Student: The target is an Activator of Hsp90 ATPase homologue 1/2-like C-terminal domain-containing protein: MKLDVAFEELLPRPIEAVWAELTDKSAISACLMATDDFKPTIGCRFRMKPLSPLSTEGWVDAEVLELEPPRRMVWSWSVDDRNPPSKVTFMLARNGEGTRLRLRHVGEFDPEVAGMFRDGWPGRIAALVEVITRAEGNA

The starting binder is a nanobody: QVQLQESGGGLVQAGGSLRLSCVASGRTSGLSVMVWFRQAPGKERKFVAAIGTKVTRYAESVKGRFTISRDNAKNTVHLQMNSLKPEDTAVYYCHSVDVRLGEHYWGKGTQVTVSS

How does it sit on the target?

Tutor: Every structure and binding effect here is predicted; none of these binders has been made or tested. Numbering runs sequentially along each chain rather than following an antibody scheme.

The nanobody lies along the target helix that carries Pro122 and Glu130. Its three binding loops, the CDRs, converge on Glu130, which takes hydrogen bonds from binder Ser32 and Thr53. Binder Arg57 forms a salt bridge with Glu9 on a target strand, while the framework's Phe47 rests against target Pro122 and Gly123.

Student: What's V97I likely to do to binding?

Tutor: Likely enhance it a great deal, so this candidate becomes the template for further swaps. In CDR3, Val97 only grazes target Ala30, whereas Ile97 settles against Ala127 on the target helix. The extra carbon probably fills a gap over that small, nonpolar side chain. Binder Leu31 also gains contact with target Glu130 and Arg134.

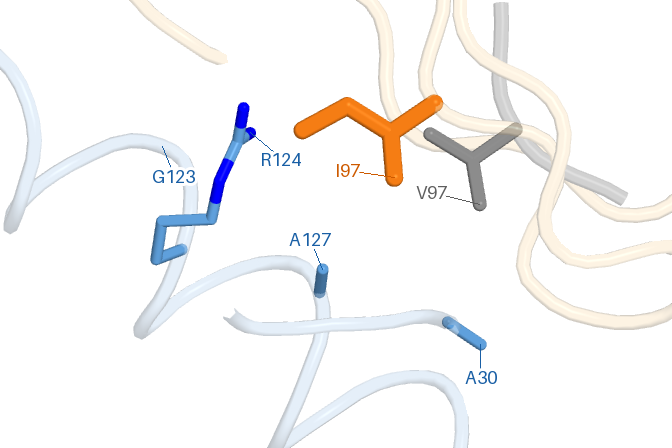
V97I beside target Ala30, Gly123, Arg124 and Ala127, with the old side chain gray, the new one orange and target residues blue. Dashes in these pictures mark polar contacts in a single prediction; a bond that most other predictions lack is treated as absent in the text.

Student: Tell me whether G102A leaves binding better or worse than the template's.

Tutor: Neither; predicted binding is about equal, and the template stays. Gly102 in CDR3 brushes target Ala30, and alanine makes fuller contact there, but that small gain comes with binder Arg57 losing touch with target Pro122.

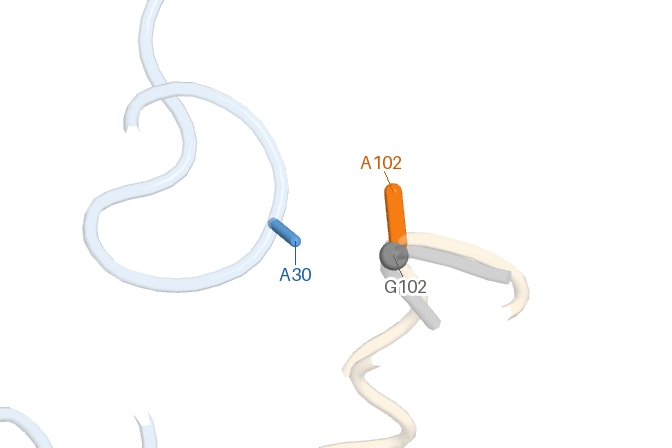
G102A next to target Ala30.

Student: Before I order G52L, V55Y and G102A together, do they hurt binding?

Tutor: Yes, predicted binding suffers, so they are dropped. In CDR2, Gly52 and Val55 hardly reach the target. Leu52 meets target Ala126, Val129 and Glu130, and Tyr55 meets target Val129 and Thr133, but the nanobody shifts and loses CDR1 contacts. Since G102A alone looks neutral, the added CDR2 bulk is the likelier cause, though neither swap can be singled out.

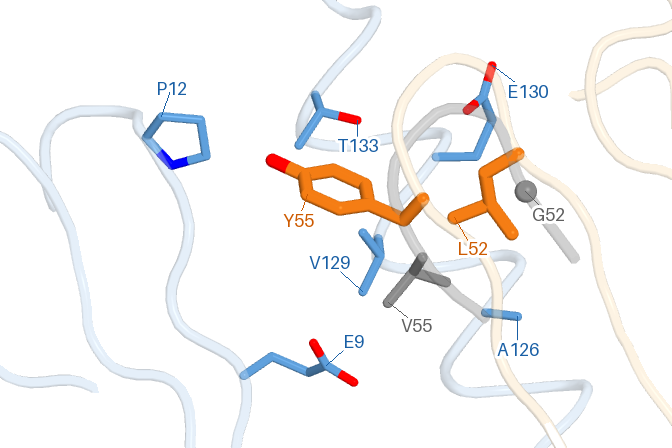
V55Y and G52L near target Ala126, Val129, Glu130 and Thr133.

Student: What are V33A, E103A and H104D likely to do together?

Tutor: Likely enhance binding, making this the new template. In CDR3, His104 hydrogen-bonds to the backbone of target Ala30; Asp104 instead touches target Met33 and forms a salt bridge with target Arg124. In CDR1, Ala33 keeps valine's contacts with target Ala126 and Ala127 but gives up Glu130. Binder position 103 makes no lasting contact either way. The new charge pair is a plausible explanation, but the swaps aren't separated.

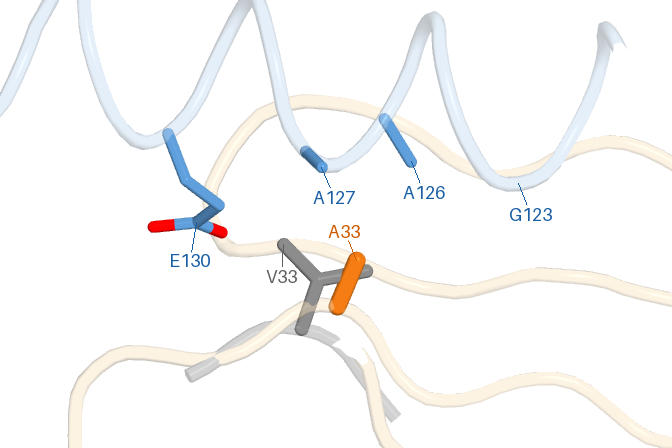
V33A with target Gly123, Ala126, Ala127 and Glu130.

Student: Does A50L leave binding better or worse?

Tutor: Far worse, by prediction, so Ala50 stays. This CDR2 alanine sits lightly over target Pro122 and Gly123. Leucine presses on target Pro122 and Ala126, the nanobody moves, and binder Ala33 loses its hold on the helix. There seems to be too little room for leucine.

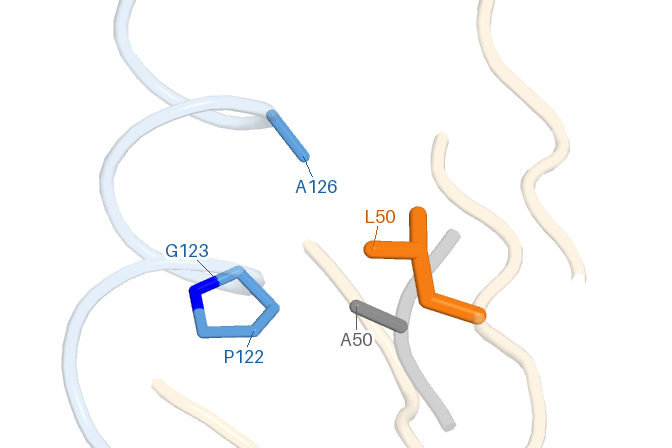
A50L facing target Pro122, Gly123 and Ala126.

Student: Before G52Y goes on the order sheet, does it hurt binding?

Tutor: Yes, predicted binding suffers badly, and the template stands. Gly52 just skims target Glu130, and with tyrosine there the nanobody has no reliable placement. A large ring probably can't fit where CDR2 passes so near the helix.

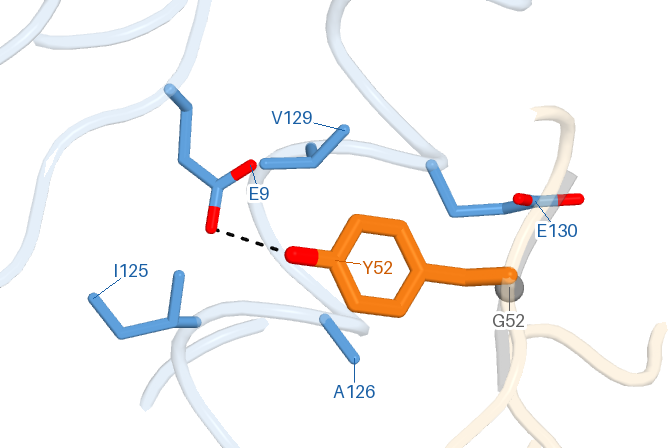
G52Y with target Glu9, Ile125, Ala126, Val129 and Glu130.

Student: What's A50Y likely to do?

Tutor: Likely diminish binding sharply, so it isn't kept. The bound arrangement is too uncertain to assign Tyr50 any contacts. As with leucine, the space over target Pro122 and Gly123 appears to suit only something small.

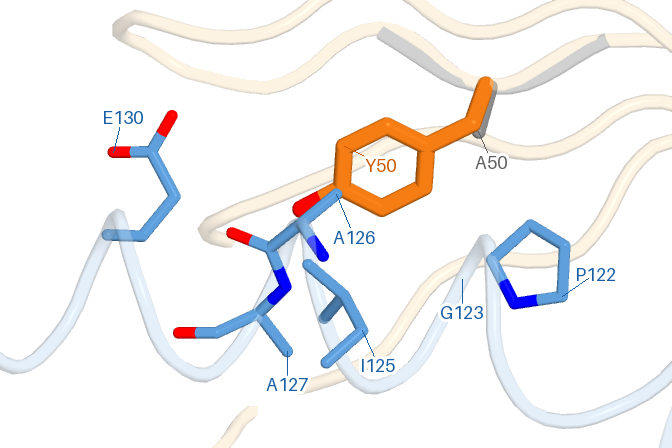
A50Y overlaid on the template's pose, near target Pro122, Gly123 and Ala126.

Student: Do S32K, G52H and I97S together leave binding better or worse?

Tutor: Much worse in the prediction, and none carries forward. Binder Ser32 grazes target Glu130, while Lys32 finds no steady partner. His52 pushes against the helix that glycine only skims. Binder Ile97 covers target Gly123, Arg124 and Ala127, but Ser97 scarcely reaches Arg124, and the nanobody changes position. Both crowding and lost nonpolar packing could contribute.

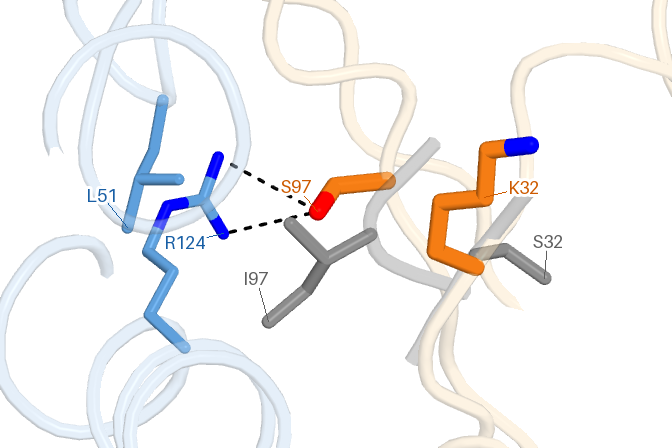
I97S and S32K near target Leu51 and Arg124, with the old binder overlaid on the new pose.

Student: Before I order A33W, T53Y and R57Q as one candidate, do they hurt binding?

Tutor: Yes, severely, as modelled, so the template is unchanged. There, Ala33 fits against the helix, Thr53 hydrogen-bonds to target Glu130 and Arg57 pairs with target Glu9. The candidate has no trustworthy pose. Adding two large rings and removing a charge could disturb all three sites, but the blame can't be divided.

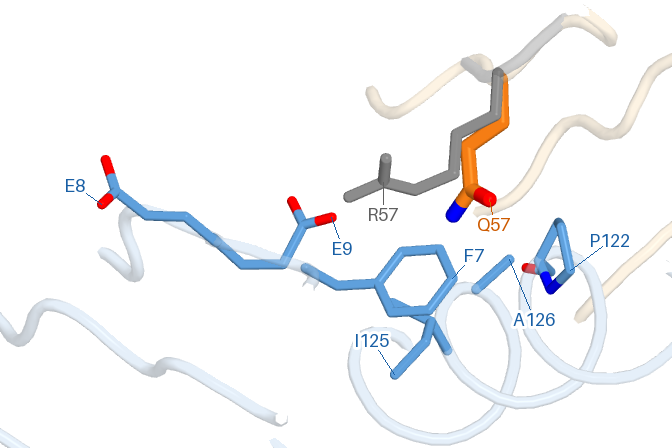
R57Q overlaid on the template's pose, near target Phe7, Glu9 and Pro122.

Student: What are L31F, T53P and D104H likely to do?

Tutor: Likely diminish binding greatly, so they are set aside. No dependable pose emerges, leaving only chemistry to reason from. Proline lacks the hydroxyl and backbone NH that binder Thr53 can offer target Glu130. Histidine lacks the negative charge that pairs binder Asp104 with target Arg124. Phenylalanine's effect on the contact with target Arg134 is unknown.

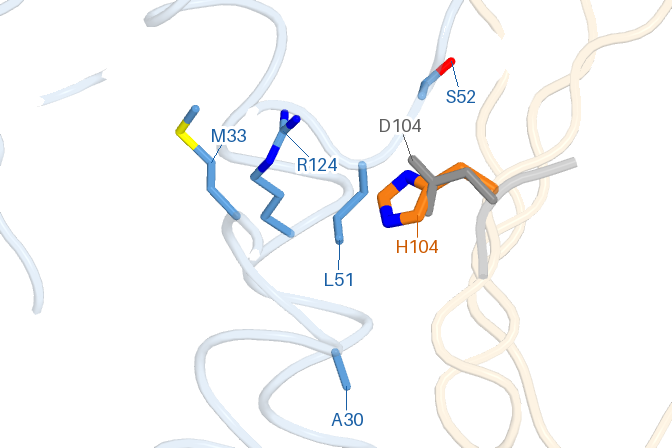
D104H with target Ala30, Met33, Leu51 and Arg124.

Student: Tell me whether L31V leaves binding better or worse.

Tutor: Neither; computed binding looks about equal, so Leu31 remains. This CDR1 leucine leans on target Arg134, while the shorter valine only brushes target Glu130, Arg134 and Asn138. That packing apparently contributes little.

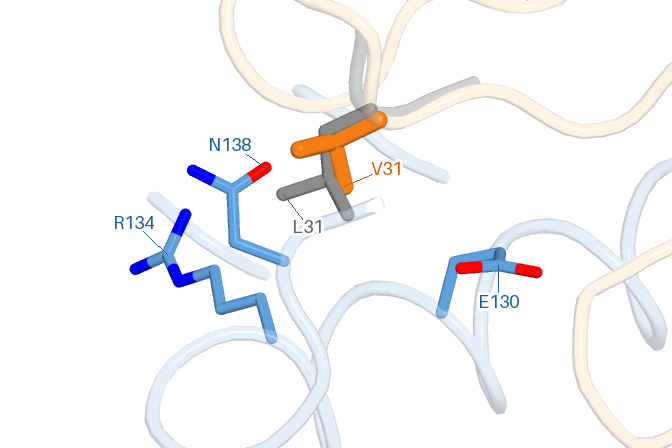
L31V beside target Glu130, Arg134 and Asn138.

Student: Before I put R57Y on the order sheet, does it hurt binding?

Tutor: No, it's predicted to help, and it joins the template. Arg57 in CDR2 has its salt bridge to target Glu9 and touches target Phe7 and Pro122. Tyr57 keeps both neighbours, hydrogen-bonds to Glu9, and adds target Ile125 and Ala126. Its ring seems to suit the largely nonpolar patch between strand and helix, while still offering the glutamate a polar partner.

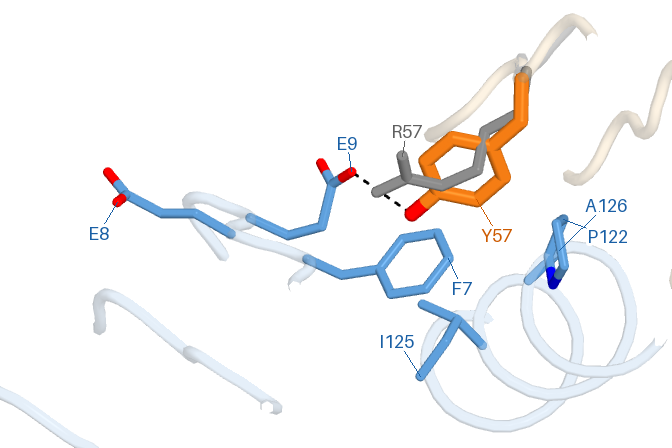
R57Y among target Phe7, Glu9, Pro122, Ile125 and Ala126.

Student: What's G52S likely to do?

Tutor: Likely nothing much, so the template keeps glycine. Where Gly52 barely reaches target Ala126 and Glu130, serine contacts both and hydrogen-bonds to the Ala126 backbone. Those additions bring no evident benefit, but they suggest that a small side chain fits where tyrosine doesn't.

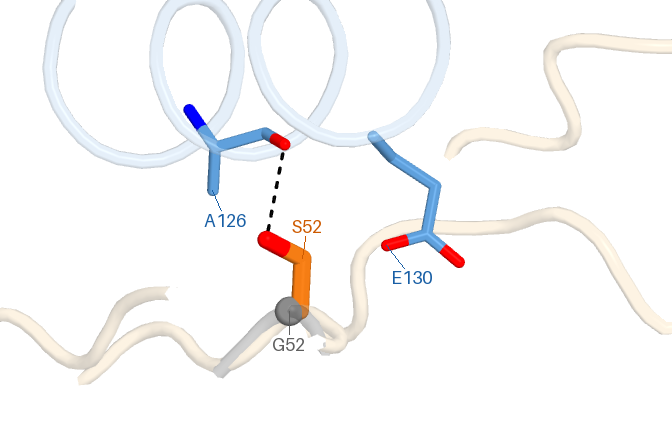
G52S next to target Ala126 and Glu130.

Student: Do A50V, Y57F and D104G leave binding better or worse?

Tutor: Far worse, the prediction says, and all are discarded. Binder Val50 presses on target Pro122 and Ala126, where alanine sits lightly. Phe57 retains most of tyrosine's packing but loses target Ala126 and the hydrogen bond to target Glu9. Gly104 gives up the salt bridge to target Arg124. Each is a plausible cost, and none is isolated.

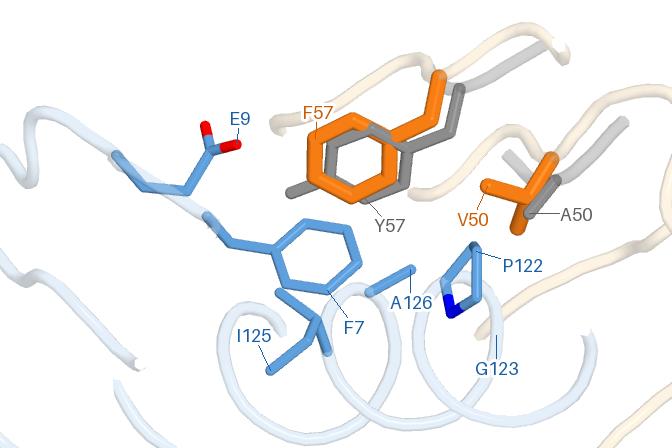
Y57F and A50V with target Phe7, Glu9, Pro122 and Ala126.

Student: Before I order V55G, does it hurt binding?

Tutor: Yes, expected binding falls steeply, so valine stays. In this template, Val55 packs against target Glu9, Ala126 and Val129. Glycine holds none of them, and binder Tyr57 also loses target Phe7 and Pro122. Valine probably both covers the target and braces the neighbouring ring, which a flexible glycine can't do.

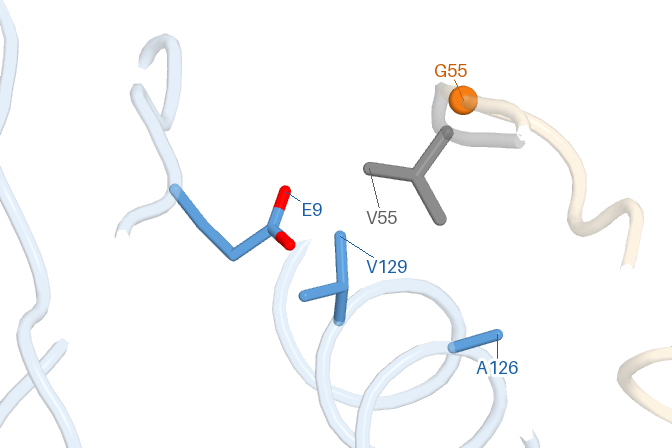
V55G near target Glu9, Ala126 and Val129.

Student: What's L31W likely to do to binding?

Tutor: Likely nothing, leaving the template as it is. Tryptophan rests on target Arg134 just as leucine does. With valine also neutral, this position seems to have room to spare and little to gain from filling it.

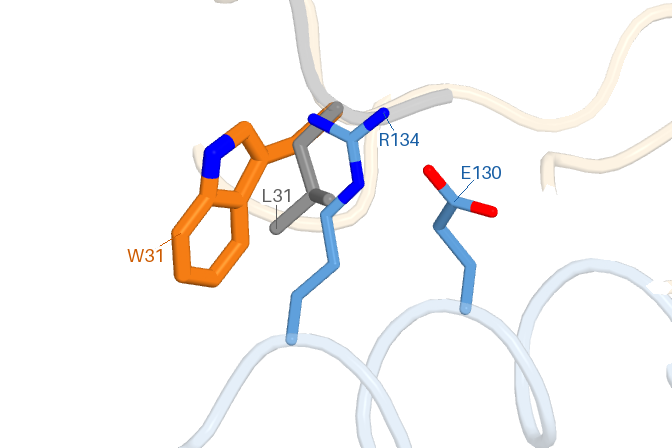
L31W beside target Glu130 and Arg134.

Student: Does V99M leave binding better or worse?

Tutor: Worse, as predicted, so Val99 is retained. This CDR3 valine sits on target Ala127 and Val131. Methionine keeps Val131 but trades Ala127 for target Glu130 and Arg134, while binder Leu31, Ala33 and Arg45 each lose contact with a partner. The longer chain may unsettle a fit that compact valine supports.

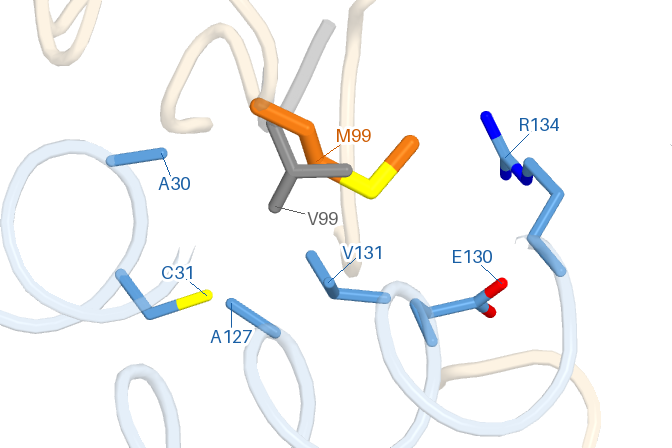
V99M with target Ala127, Glu130, Val131 and Arg134.

Student: Which candidate comes out best overall?

Tutor: The one carrying V33A, R57Y, V97I, E103A and H104D. It is predicted to bind far better than the starting design, with a confidently modelled interface.

Its sequence is: QVQLQESGGGLVQAGGSLRLSCVASGRTSGLSAMVWFRQAPGKERKFVAAIGTKVTYYAESVKGRFTISRDNAKNTVHLQMNSLKPEDTAVYYCHSIDVRLGADYWGKGTQVTVSS

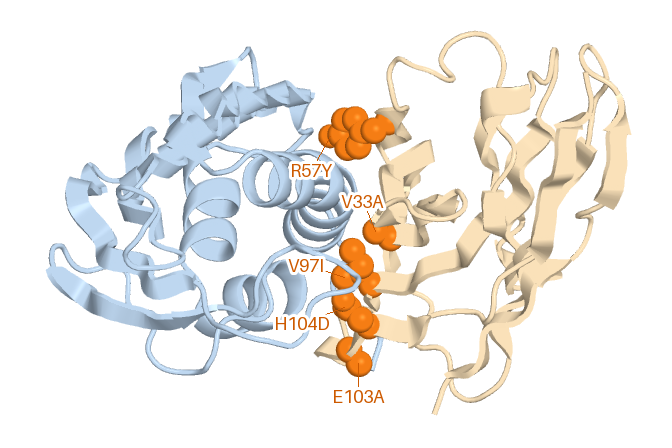
The whole final complex, with the target pale blue, the binder pale orange and side chains that differ from the start as orange spheres.

Student: So what does this target want from a binder?

Tutor: The predictions favor a close fit along the target helix from Pro122 to Thr133. Branched nonpolar side chains carry much of it: binder Ile97 over target Gly123, Arg124 and Ala127, binder Val99 over target Ala127 and Val131, and binder Val55 over target Ala126 and Val129. At binder position 57 they favor tyrosine, which packs between helix and strand and hydrogen-bonds to target Glu9.

The favored design also gives two charged target residues a partner, with binder Thr53 on Glu130 and binder Asp104 on Arg124, although no single swap establishes the worth of either. Framework Phe37, Arg45, Phe47 and Trp106 extend the contact surface.

Keep binder positions 50 and 52 small, with alanine at 50 and glycine or serine at 52. Position 31 tolerates nonpolar side chains of quite different sizes. Avoid stripping Val55 to glycine, lengthening Val99 to methionine, or adding bulk where the nanobody already lies against the helix, since new contacts there tend to cost existing ones.